# Fitting a minibinder to ScpB

A largely oily patch on a protein poses a chemical problem: a partner must cover it closely while satisfying the polar groups it shuts away from water. This site combines hydrophobic helix faces, scattered charges and an exposed strand edge. It belongs to the chromosome segregation and condensation protein ScpB from Roseobacteraceae, possibly one domain of it.

Target: MAKDRSDPELDRELADLPPELRWREWMRRIEAVLFASAAPVPRDDLARVVGQGVSIDLLVEDLSADLERRAFEIAQVAGGWIFRTLPAYAPAIRAAADVGNQLLDLSEFDVAVLAAIAYHQPITRDGLKDIFGKEISRDLIGRLHARDLIGTVSLST

Starting binder: DDDDDDFVLKPANANKVFKILEDYFGPLGKKFVDLIEEKLKNPSPVKNPNSEEFRKFLESILEDSEEEQ

Modelled complex:
């Protein structure tokens, strides 16, 4: 009896490919996962799409070499790996951004809290309270979330 | 459980956030963005001076906003 599942399991090992093509396909999987993610991708998440025991560090190093001529790079941060644009292009990205409507709806204090999150991230509401000397309202946090400016990293039990 | 959430910038929107800071606070916002970008680029040990430096910049930004009055 064949195992018939609605979602076929990912072939992580790629044993039917020559080693060179297998390595390149694993690199492409990591690239796709990083590209699709809005947050740093942990080592364990990347490990789920490549062969068991394969060095994520070596794959990322080789992928980074492939990106030499691109306007973005792979950075390792707390929580894993992420694509980020090269610093040289930050002024162009900021010049292209249209944030006029965002400024109309945000108060001075809202933007100060946003700045504190940007500097201290990751930070909790208690951490923000320590900085500002008063509790930061859920409405304020909600405004920042609604504008897609901040996100949360949940601790699951 | 919700109280355990950590807030971060959305990485894809970091430059948009920096634009907001620069447009809202002008030259002080640009200095602030530079400070944030340097911290993200070079995560050296952060000590009390960095936290105090951040607080001073935040106070300066809020004082400039009082000029409207």
């Amino acid at each position: 009896m064949a195992k018939d599942r609605s979602d076929p399991e990912l072939d992580r090992e790629l044993a039917d490919l020559p080693p060179e093509l297998r390595w390149r396909e694993w690199m492409r999987r990591i690239e796709a996962v990083l590209f699709a993610s809005a947050a740093p991708v942990p080592r364990d998440d990347l490990a789920r799409v490549v062969g068991q025991g394969v060095s994520i560090d070596l794959l990322v190093e080789d992928l980074s070499a492939d990106l030499e001529r691109r306007a973005f790079e792979i950075a390792q941060v707390a929580g894993g790996w992420i694509f980020r644009t090269l610093p040289a292009y930050a002024p162009a990205i900021r010049a292209a951004a249209d944030v006029g409507n965002q400024l109309l709806d945000l108060s001075e204090f809202d933007v100060a809290v946003l700045a504190a999150i940007a500097y201290h991230q990751p930070i909790t509401r208690d951490g923000l309270k320590d900085i500002f000397g008063k509790e930061i309202s859920r409405d304020l946090i909600g405004r920042l979330h609604a504008r897609d400016l901040i996100g949360t990293v949940s601790l699951s039990t | 459980d919700d109280d355990d959430d950590d807030f971060v910038l959305k990485p894809a929107n970091a430059n948009k956030v920096f634009k907001i800071l620069e447009d809202y606070f002008g030259p002080l916002g640009k200095k602030f963005v530079d400070l944030i970008e340097e911290k993200l680029k070079n995560p050296s040990p952060v000590k009390n001076p960095n936290s105090e430096e951040f607080r001073k910049f935040l106070e300066s930004i809020l004082e400039d906003s009082e000029e409207e009055q």

The binder, our first lead, has a short strand and three helices. Its residues run from 1 to 69; every higher number below belongs to the target. All structures and binding changes come from a model's predictions, and none is measured.

## Variant 1

Problem: Would asparagine in place of Asp6, lysine for Asn15, histidine for Glu22 and alanine for Tyr24 be considered affinity-maturing?

Solution: No, predicted affinity erodes. Tyr24, on the first helix, lies against the target's Leu103, Glu108 and Val111. Alanine only grazes Val111, and the binder shifts. Asn6 keeps its backbone pairing, and positions 15 and 22 offer little contact either way, so the missing ring is the likeliest cause.

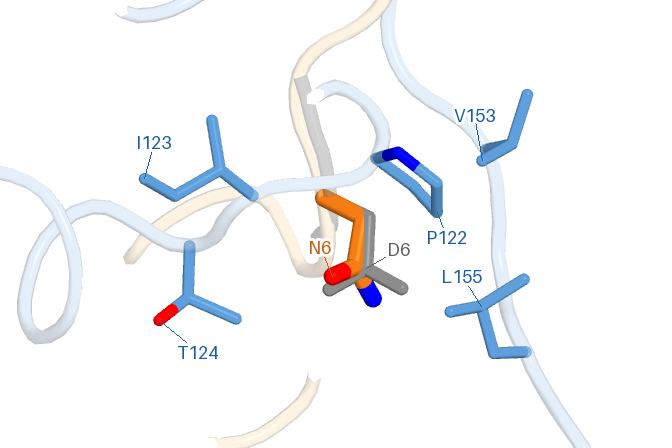
Asparagine in place of Asp6 near Pro122, Ile123 and Val153, with the old side chain gray, the new orange and target residues blue. In every panel, a dashed line is a polar contact in that particular model; only those that persist from model to model count as bonds in the text.

## Variant 2

Problem: Glycine in place of Asp6, leucine for Phe7, isoleucine for Ser65 and lysine for Glu68 make a better binder than the current lead. Agree or disagree?

Solution: Agree, it is predicted to bind better. The strand keeps its backbone hydrogen bonds, with Leu7 nestled among the target's Ile117, Ile123 and Ile141. On the third helix, Ile65 trades a hydrogen bond to Glu108 for contact with Phe109, while Lys68 forms a salt bridge to Glu108. Added oily contact and complementary charge could both help. All four edits carry forward.

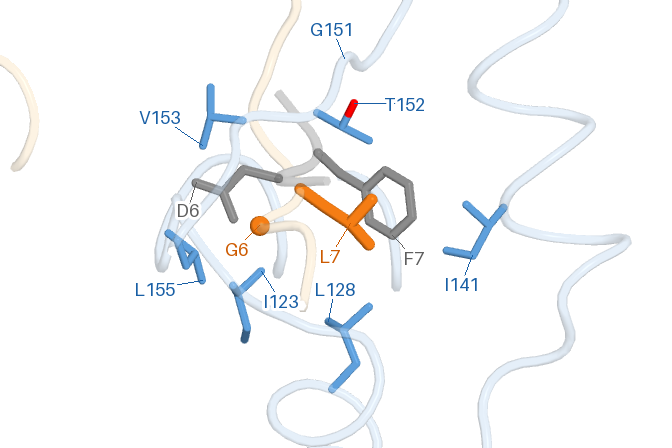
Leucine in place of Phe7 and glycine for Asp6, near Ile123, Ile141 and Val153.

## Variant 3

Problem: Is glutamine in place of Asn13, with tyrosine for Phe25 and serine for Lys39, neutral for binding?

Solution: No, it is predicted to be detrimental. Gln13, in the loop after the strand, reaches the backbone of the target's Ile150 and Gly151, but the binder moves and Lys10 loses its backbone bond to Leu149. Tyr25 gives up Ala112, and Ser39 hardly reaches Tyr119. The new hydrogen bonds apparently cannot offset the disruption.

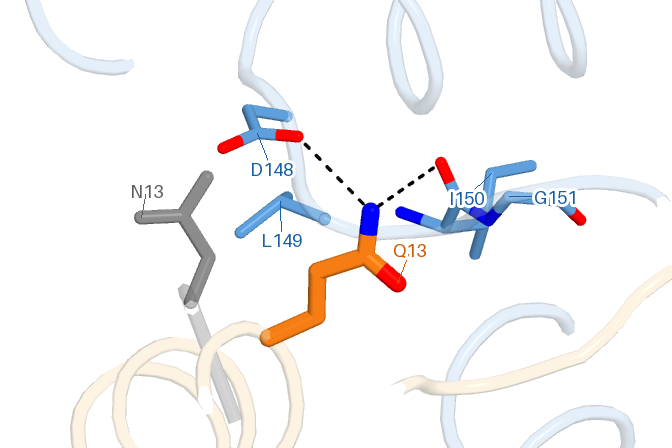
Glutamine in place of Asn13, beside Asp148, Ile150 and Gly151.

## Variant 4

Problem: Is serine in place of Ile36, with leucine for Arg55 and tyrosine for Leu58, likely to strengthen binding?

Solution: No, the model has it weakening greatly. Ile36, on the second helix, covers the target's Ala118 and Tyr119, a job for which serine is small and polar. On the third helix, Tyr58 leaves leucine's partners, Ala112 and Phe132, for the stretch from Ala115 to His120, and the binder repositions. Either edit could be responsible; position 55 makes no lasting contact.

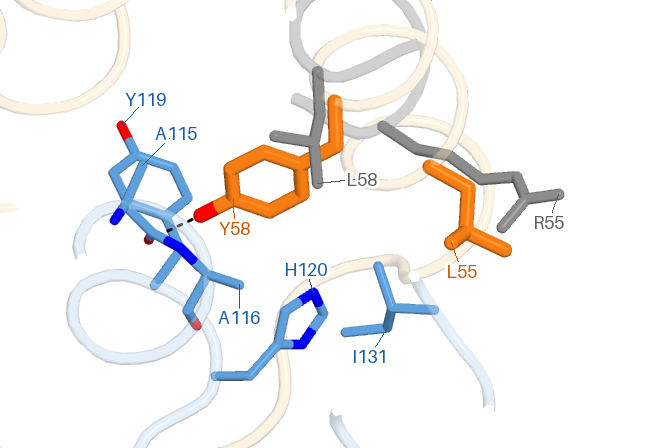
Tyrosine in place of Leu58 and leucine for Arg55, with Ala115, Ala116, Tyr119 and His120.

## Variant 5

Problem: Would serine in place of Asn48 count as affinity-maturing?

Solution: Yes, predicted affinity matures. Asn48, in the loop before the third helix, only brushes the target's Tyr119, and serine makes no steady contact in this model. Nearby Asn50, however, now touches and hydrogen-bonds to Tyr119. The smaller side chain may let the loop settle closer. Ser48 joins the current lead.

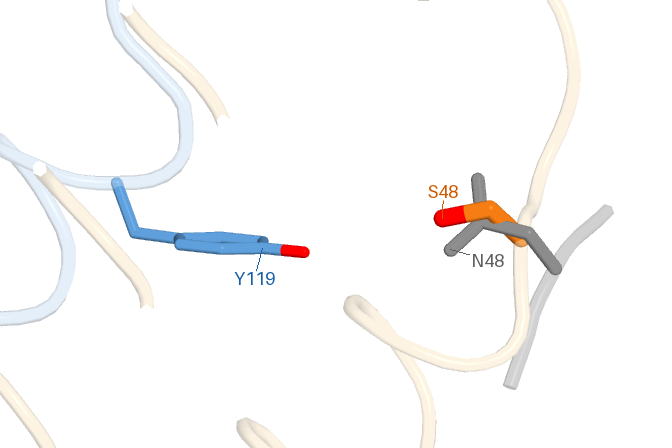
Serine in place of Asn48, near Tyr119.

## Variant 6

Problem: Glutamate in place of Asn15, proline for Lys19 and histidine for Asn50 improve on the current lead. Agree or disagree?

Solution: Disagree; it is predicted to bind far worse. The first helix loses Asn15's hydrogen bond to the target's Thr85 and Lys19's contact with Arg94, while His50 forfeits the hydrogen bonds to Tyr119. Lys10 also unpairs from Leu149. Proline, lacking a backbone NH, may additionally distort the helix.

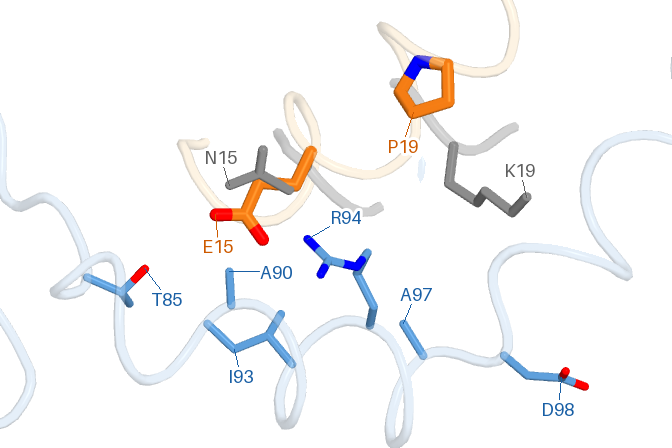
Glutamate in place of Asn15 and proline for Lys19, near Thr85, Ala90 and Arg94.

## Variant 7

Problem: Is alanine in place of Ser60 a neutral change for binding?

Solution: Yes, neutral in the prediction. Neither side chain at this third-helix position engages the target, so there is little to gain or lose. Ser60 stays.

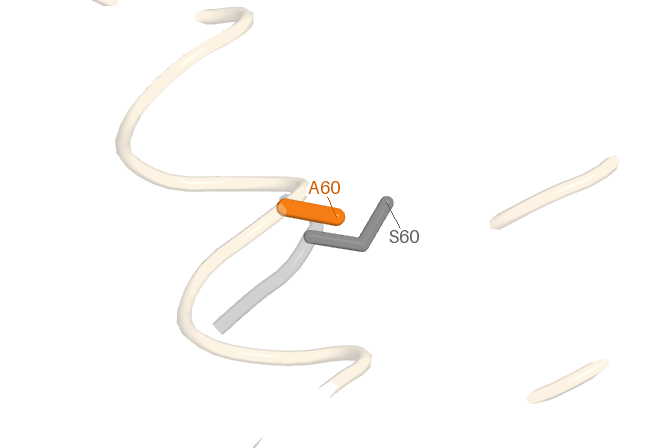
Alanine in place of Ser60, with no target residue close enough to draw.

## Variant 8

Problem: Is phenylalanine in place of Asp5, with isoleucine for Leu35 and aspartate for Phe54, likely to strengthen binding?

Solution: No, predicted binding falls sharply. Phe5, just before the strand, adds contact with the target's Ser154, and Ile35 leans on Tyr119. But Phe54, on the third helix, covers Ala115, Ala116 and Tyr119, and aspartate abandons both alanines. Despite its hydrogen bond to Tyr119, a charge in this oily spot is probably costly.

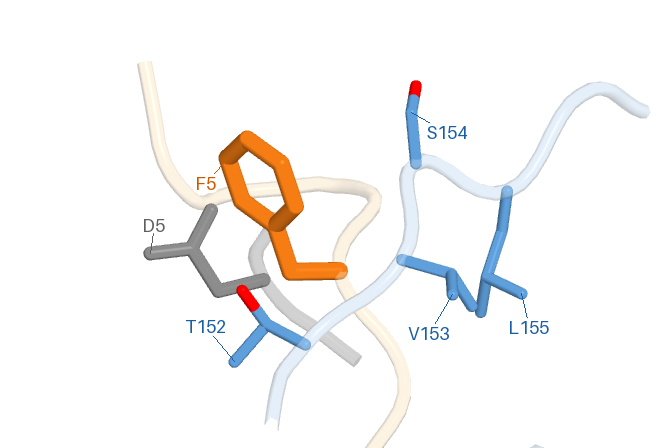
Phenylalanine in place of Asp5, beside Thr152 and Ser154.

## Variant 9

Problem: Would isoleucine in place of Leu21, valine for Phe57 and methionine for Leu62 be considered affinity-maturing?

Solution: Yes, modelled affinity rises. Ile21, on the first helix, still meets the target's Ala115. On the third, Met62 keeps Phe109 and Phe132, while position 57 stays off the target. Flexible methionine often suits aromatic neighbours, but the contacts do not explain this gain. All three edits carry forward.

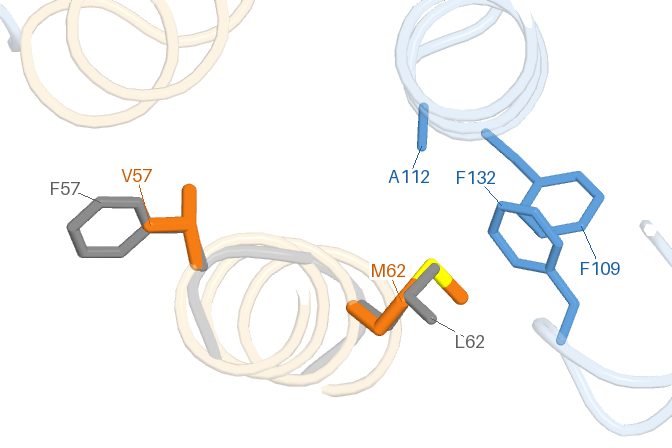
Methionine in place of Leu62 and valine for Phe57, with Phe109, Ala112 and Phe132.

## Variant 10

Problem: Leucine in place of Lys16, leucine for Phe32 and lysine for Glu63 beat the current lead. Agree or disagree?

Solution: Disagree; predicted binding is worse. Leu16, on the first helix, picks up the target's Ala90 and Arg94 but cannot hydrogen-bond to Gln102 as lysine does. Leu32, on the second, scarcely reaches Ala115, which the ring covers. Either loss could matter, whereas position 63 stays clear of the target.

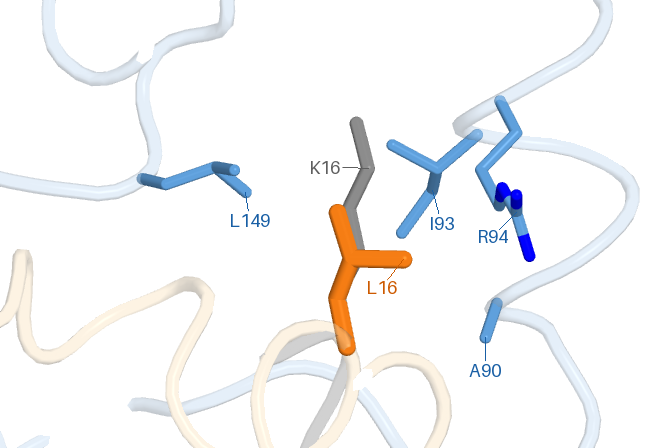
Leucine in place of Lys16, among Ala90, Arg94 and Leu149.

## Variant 11

Problem: Is glutamate in place of Lys10, with valine for both Ile36 and Phe54, neutral for binding?

Solution: Yes, the prediction is about level. Glu10, just past the strand, loses the salt bridge to the target's Asp148 but retains the backbone bond to Leu149. Val36 keeps isoleucine's partners, and Val54 holds Tyr119 while releasing Ala116. Backbone pairing and oily character seem to matter more than this charge pair. The current lead stays.

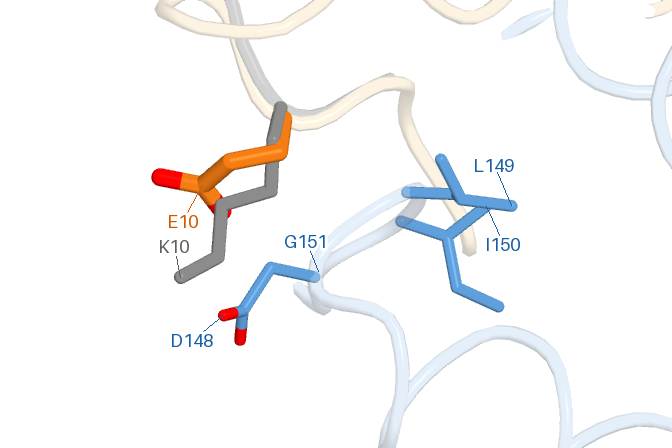
Glutamate in place of Lys10, beside Asp148, Leu149 and Ile150.

## Variant 12

Problem: Is isoleucine in place of Leu7, with glutamine for Leu58 and methionine for Ile61, likely to strengthen binding?

Solution: No, the model expects weaker binding. Ile7 exchanges side-chain contact with the target's Ile123 and Ile141 for Ile150. Polar Gln58 only skims Phe132, which leucine rests against. Met61 gains firmer contact with Ala112, apparently too little to compensate.

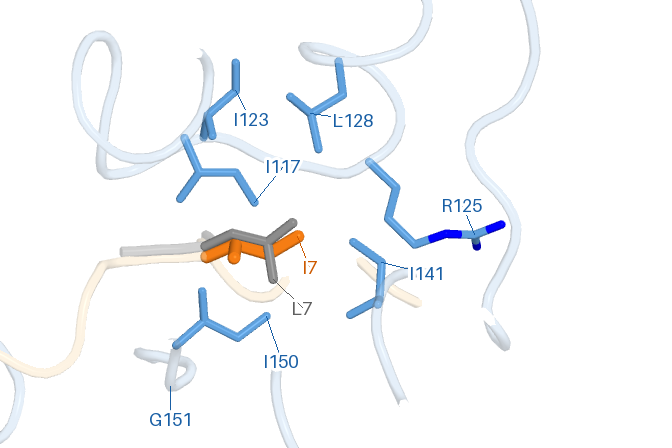
Isoleucine in place of Leu7, among Ile117, Ile123, Ile141 and Ile150.

## Variant 13

Problem: Would asparagine in place of Phe54 be an affinity-maturing edit?

Solution: No, it erodes predicted affinity. Asparagine touches the target's Tyr119 but loses Ala116, and neighbouring Asn50 and Ser51 lose hydrogen bonds to Tyr119. The valine variant also releases Ala116 yet holds level, so polarity seems more troublesome here than reduced size.

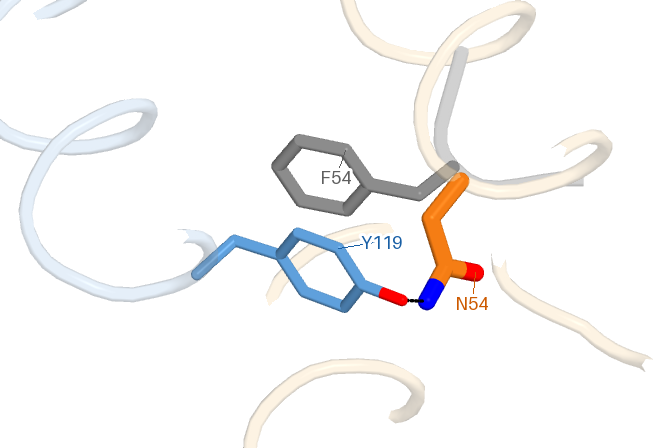
Asparagine in place of Phe54, beside Tyr119.

## Variant 14

Problem: Isoleucine in place of Leu9, alanine for Val17 and phenylalanine for Ile20 outdo the current lead. Agree or disagree?

Solution: Disagree; the model has it binding worse. Ile9 preserves the strand's contacts with the target's Ala118 and Gln121. On the first helix, though, Ala17 falls short of Leu114 and Leu149, and Phe20 trades Leu103 and Leu149 for Leu106. Poorer coverage of these leucines is a plausible cause.

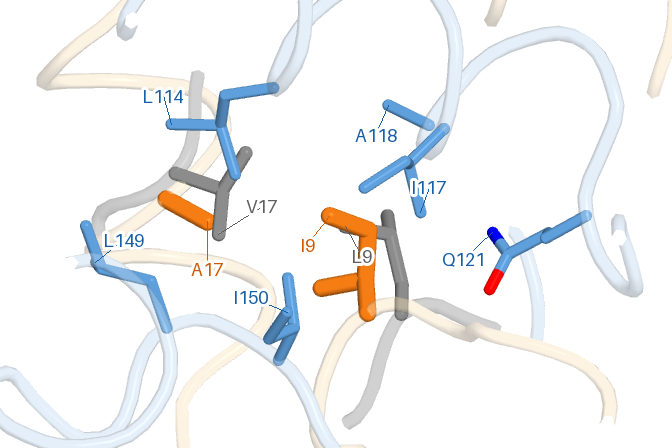
Isoleucine in place of Leu9 and alanine for Val17, with Leu114, Ala118, Gln121 and Leu149.

## Variant 15

Problem: Is leucine in place of Val8, with leucine for Phe25 and tryptophan for Phe32, neutral for binding?

Solution: No, it is computed to be detrimental. Leu8 keeps the strand paired but loses the target's Pro122. Leu25 surrenders Ala112, which Trp32 now reaches, and Tyr24 loses its hydrogen bond to Leu106's backbone. Everything remains hydrophobic, suggesting that shape matters too.

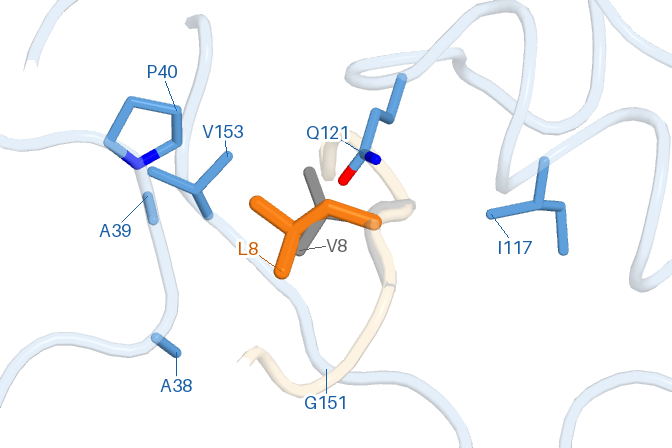
Leucine in place of Val8, near Gln121, Gly151 and Val153.

## Variant 16

Problem: Is tyrosine in place of Asp5, with isoleucine for Leu7, phenylalanine for Leu9 and asparagine for Lys16, likely to strengthen binding?

Solution: No, it probably weakens it, by the model's estimate. Positions 5, 7 and 9 keep their partners, and Ile7 adds the target's Ile150. The shorter Asn16 loses the Gln102 hydrogen bond and most contact with Leu149. That echoes Leu16, though both times other edits come along.

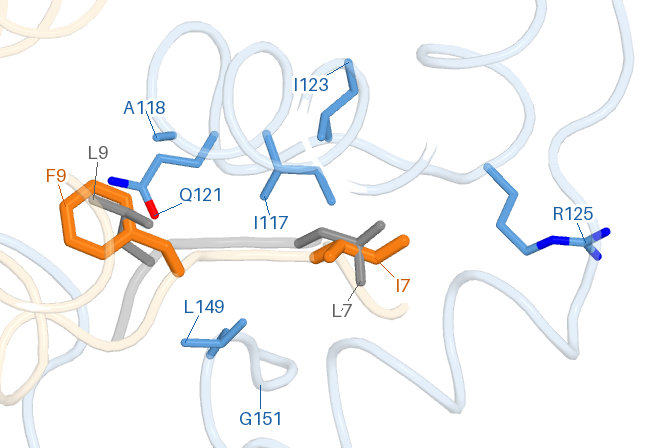
Isoleucine in place of Leu7 and phenylalanine for Leu9, near Ile117, Ala118, Gln121 and Ile123.

## Variant 17

Problem: Would tyrosine in place of Leu7, arginine for Leu9 and leucine for Tyr24 mature affinity?

Solution: No, predicted affinity declines. Tyr7 and Arg9 make only glancing contact and lose their backbone hydrogen bonds to the target's Ile123 and Gln121. Leu24 keeps Glu108 and Val111 but lacks tyrosine's reach and the hydroxyl for bonding to the backbone of Leu103 and Leu106. Each edit could contribute.

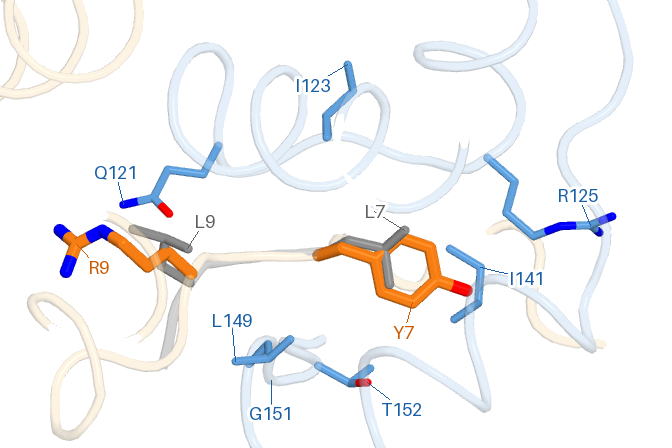
Tyrosine in place of Leu7 and arginine for Leu9, near Gln121, Ile123 and Thr152.

## Variant 18

Problem: Alanine in place of Ile65 gives a better binder than the current lead. Agree or disagree?

Solution: Disagree; it is expected to bind worse. Late in the third helix, isoleucine rests against the target's Glu108, which alanine hardly reaches. This lone edit suggests that bulk is useful here, even beside a charged residue.

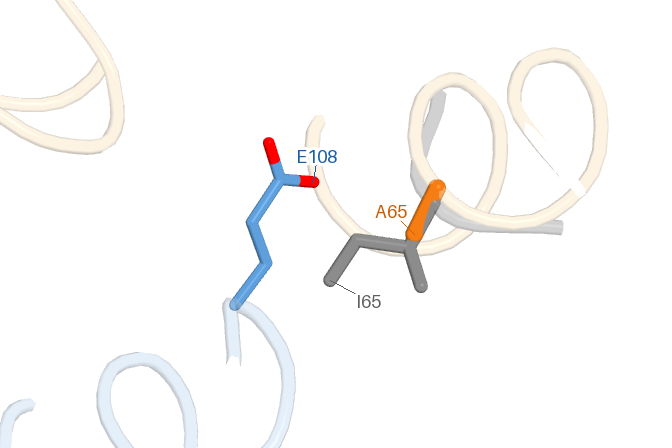
Alanine in place of Ile65, beside Glu108.

## Variant 19

Problem: Is glutamine in place of Lys39 neutral for binding?

Solution: Yes, predicted binding stays about the same. Glutamine still lies against the target's Tyr119 from the second helix, but drops lysine's hydrogen bond to its backbone. That bond appears dispensable, and Lys39 stays.

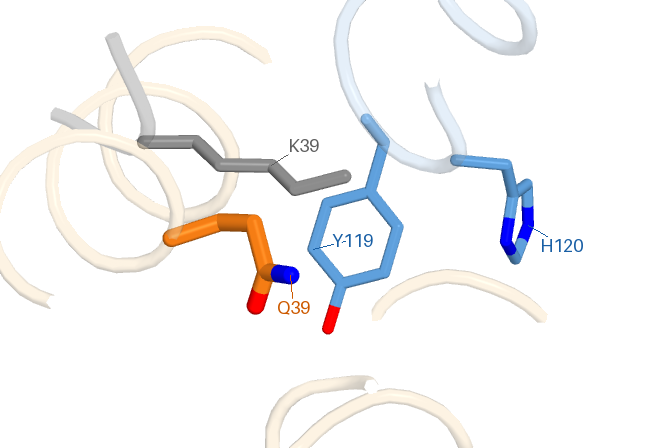
Glutamine in place of Lys39, near Tyr119 and His120.

## What this target wants

The best design is variant 9, which has a confidently modelled interface and is predicted to bind far better than the start. It carries Gly6, Leu7, Ile21, Ser48, Val57, Met62, Ile65 and Lys68.

Final binder: DDDDDGLVLKPANANKVFKIIEDYFGPLGKKFVDLIEEKLKNPSPVKSPNSEEFRKVLESIMEDIEEKQ

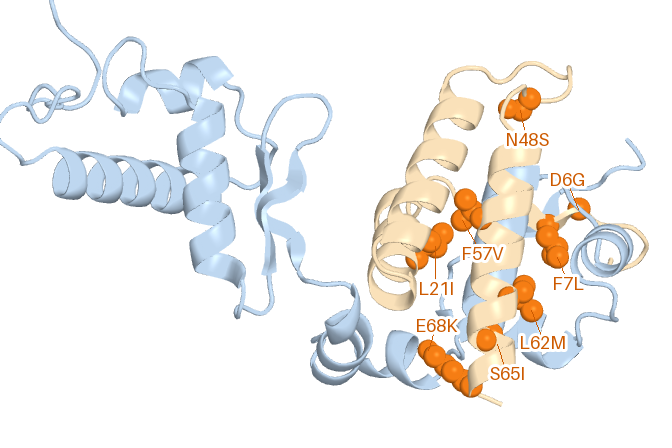
The final complex, with the target pale blue, the binder pale orange and side chains that differ from the start as orange spheres.

The predictions favor a binder whose residues 6 to 10 pair through their backbone with the target's Val153, Ile123, Gly151 and Leu149, with aliphatic side chains at 7, 8 and 9. Along the first helix, they favor Val17 and Ile20 over the target's leucines, lysine at 16 reaching Gln102, and aromatic rings at 24 and 25, with Tyr24 also supplying hydrogen bonds.

Around the target's Ala115, Tyr119 and Phe132, they favor hydrophobic side chains at binder positions 32, 36, 54, 58 and 62, supported by a loop bearing Ser48 and Asn50. Beside Glu108, they favor bulk at 65, perhaps helped by a positive charge at 68. Positions 39 and 60 tolerate the modest edits tried.

The clearest things to avoid are a polar residue at 54 and alanine at 65. Variants with grouped edits also argue, less directly, against polar side chains at 36 or 58, proline in the first helix, a smaller residue at 17 or 24, and anything that unpairs the strand.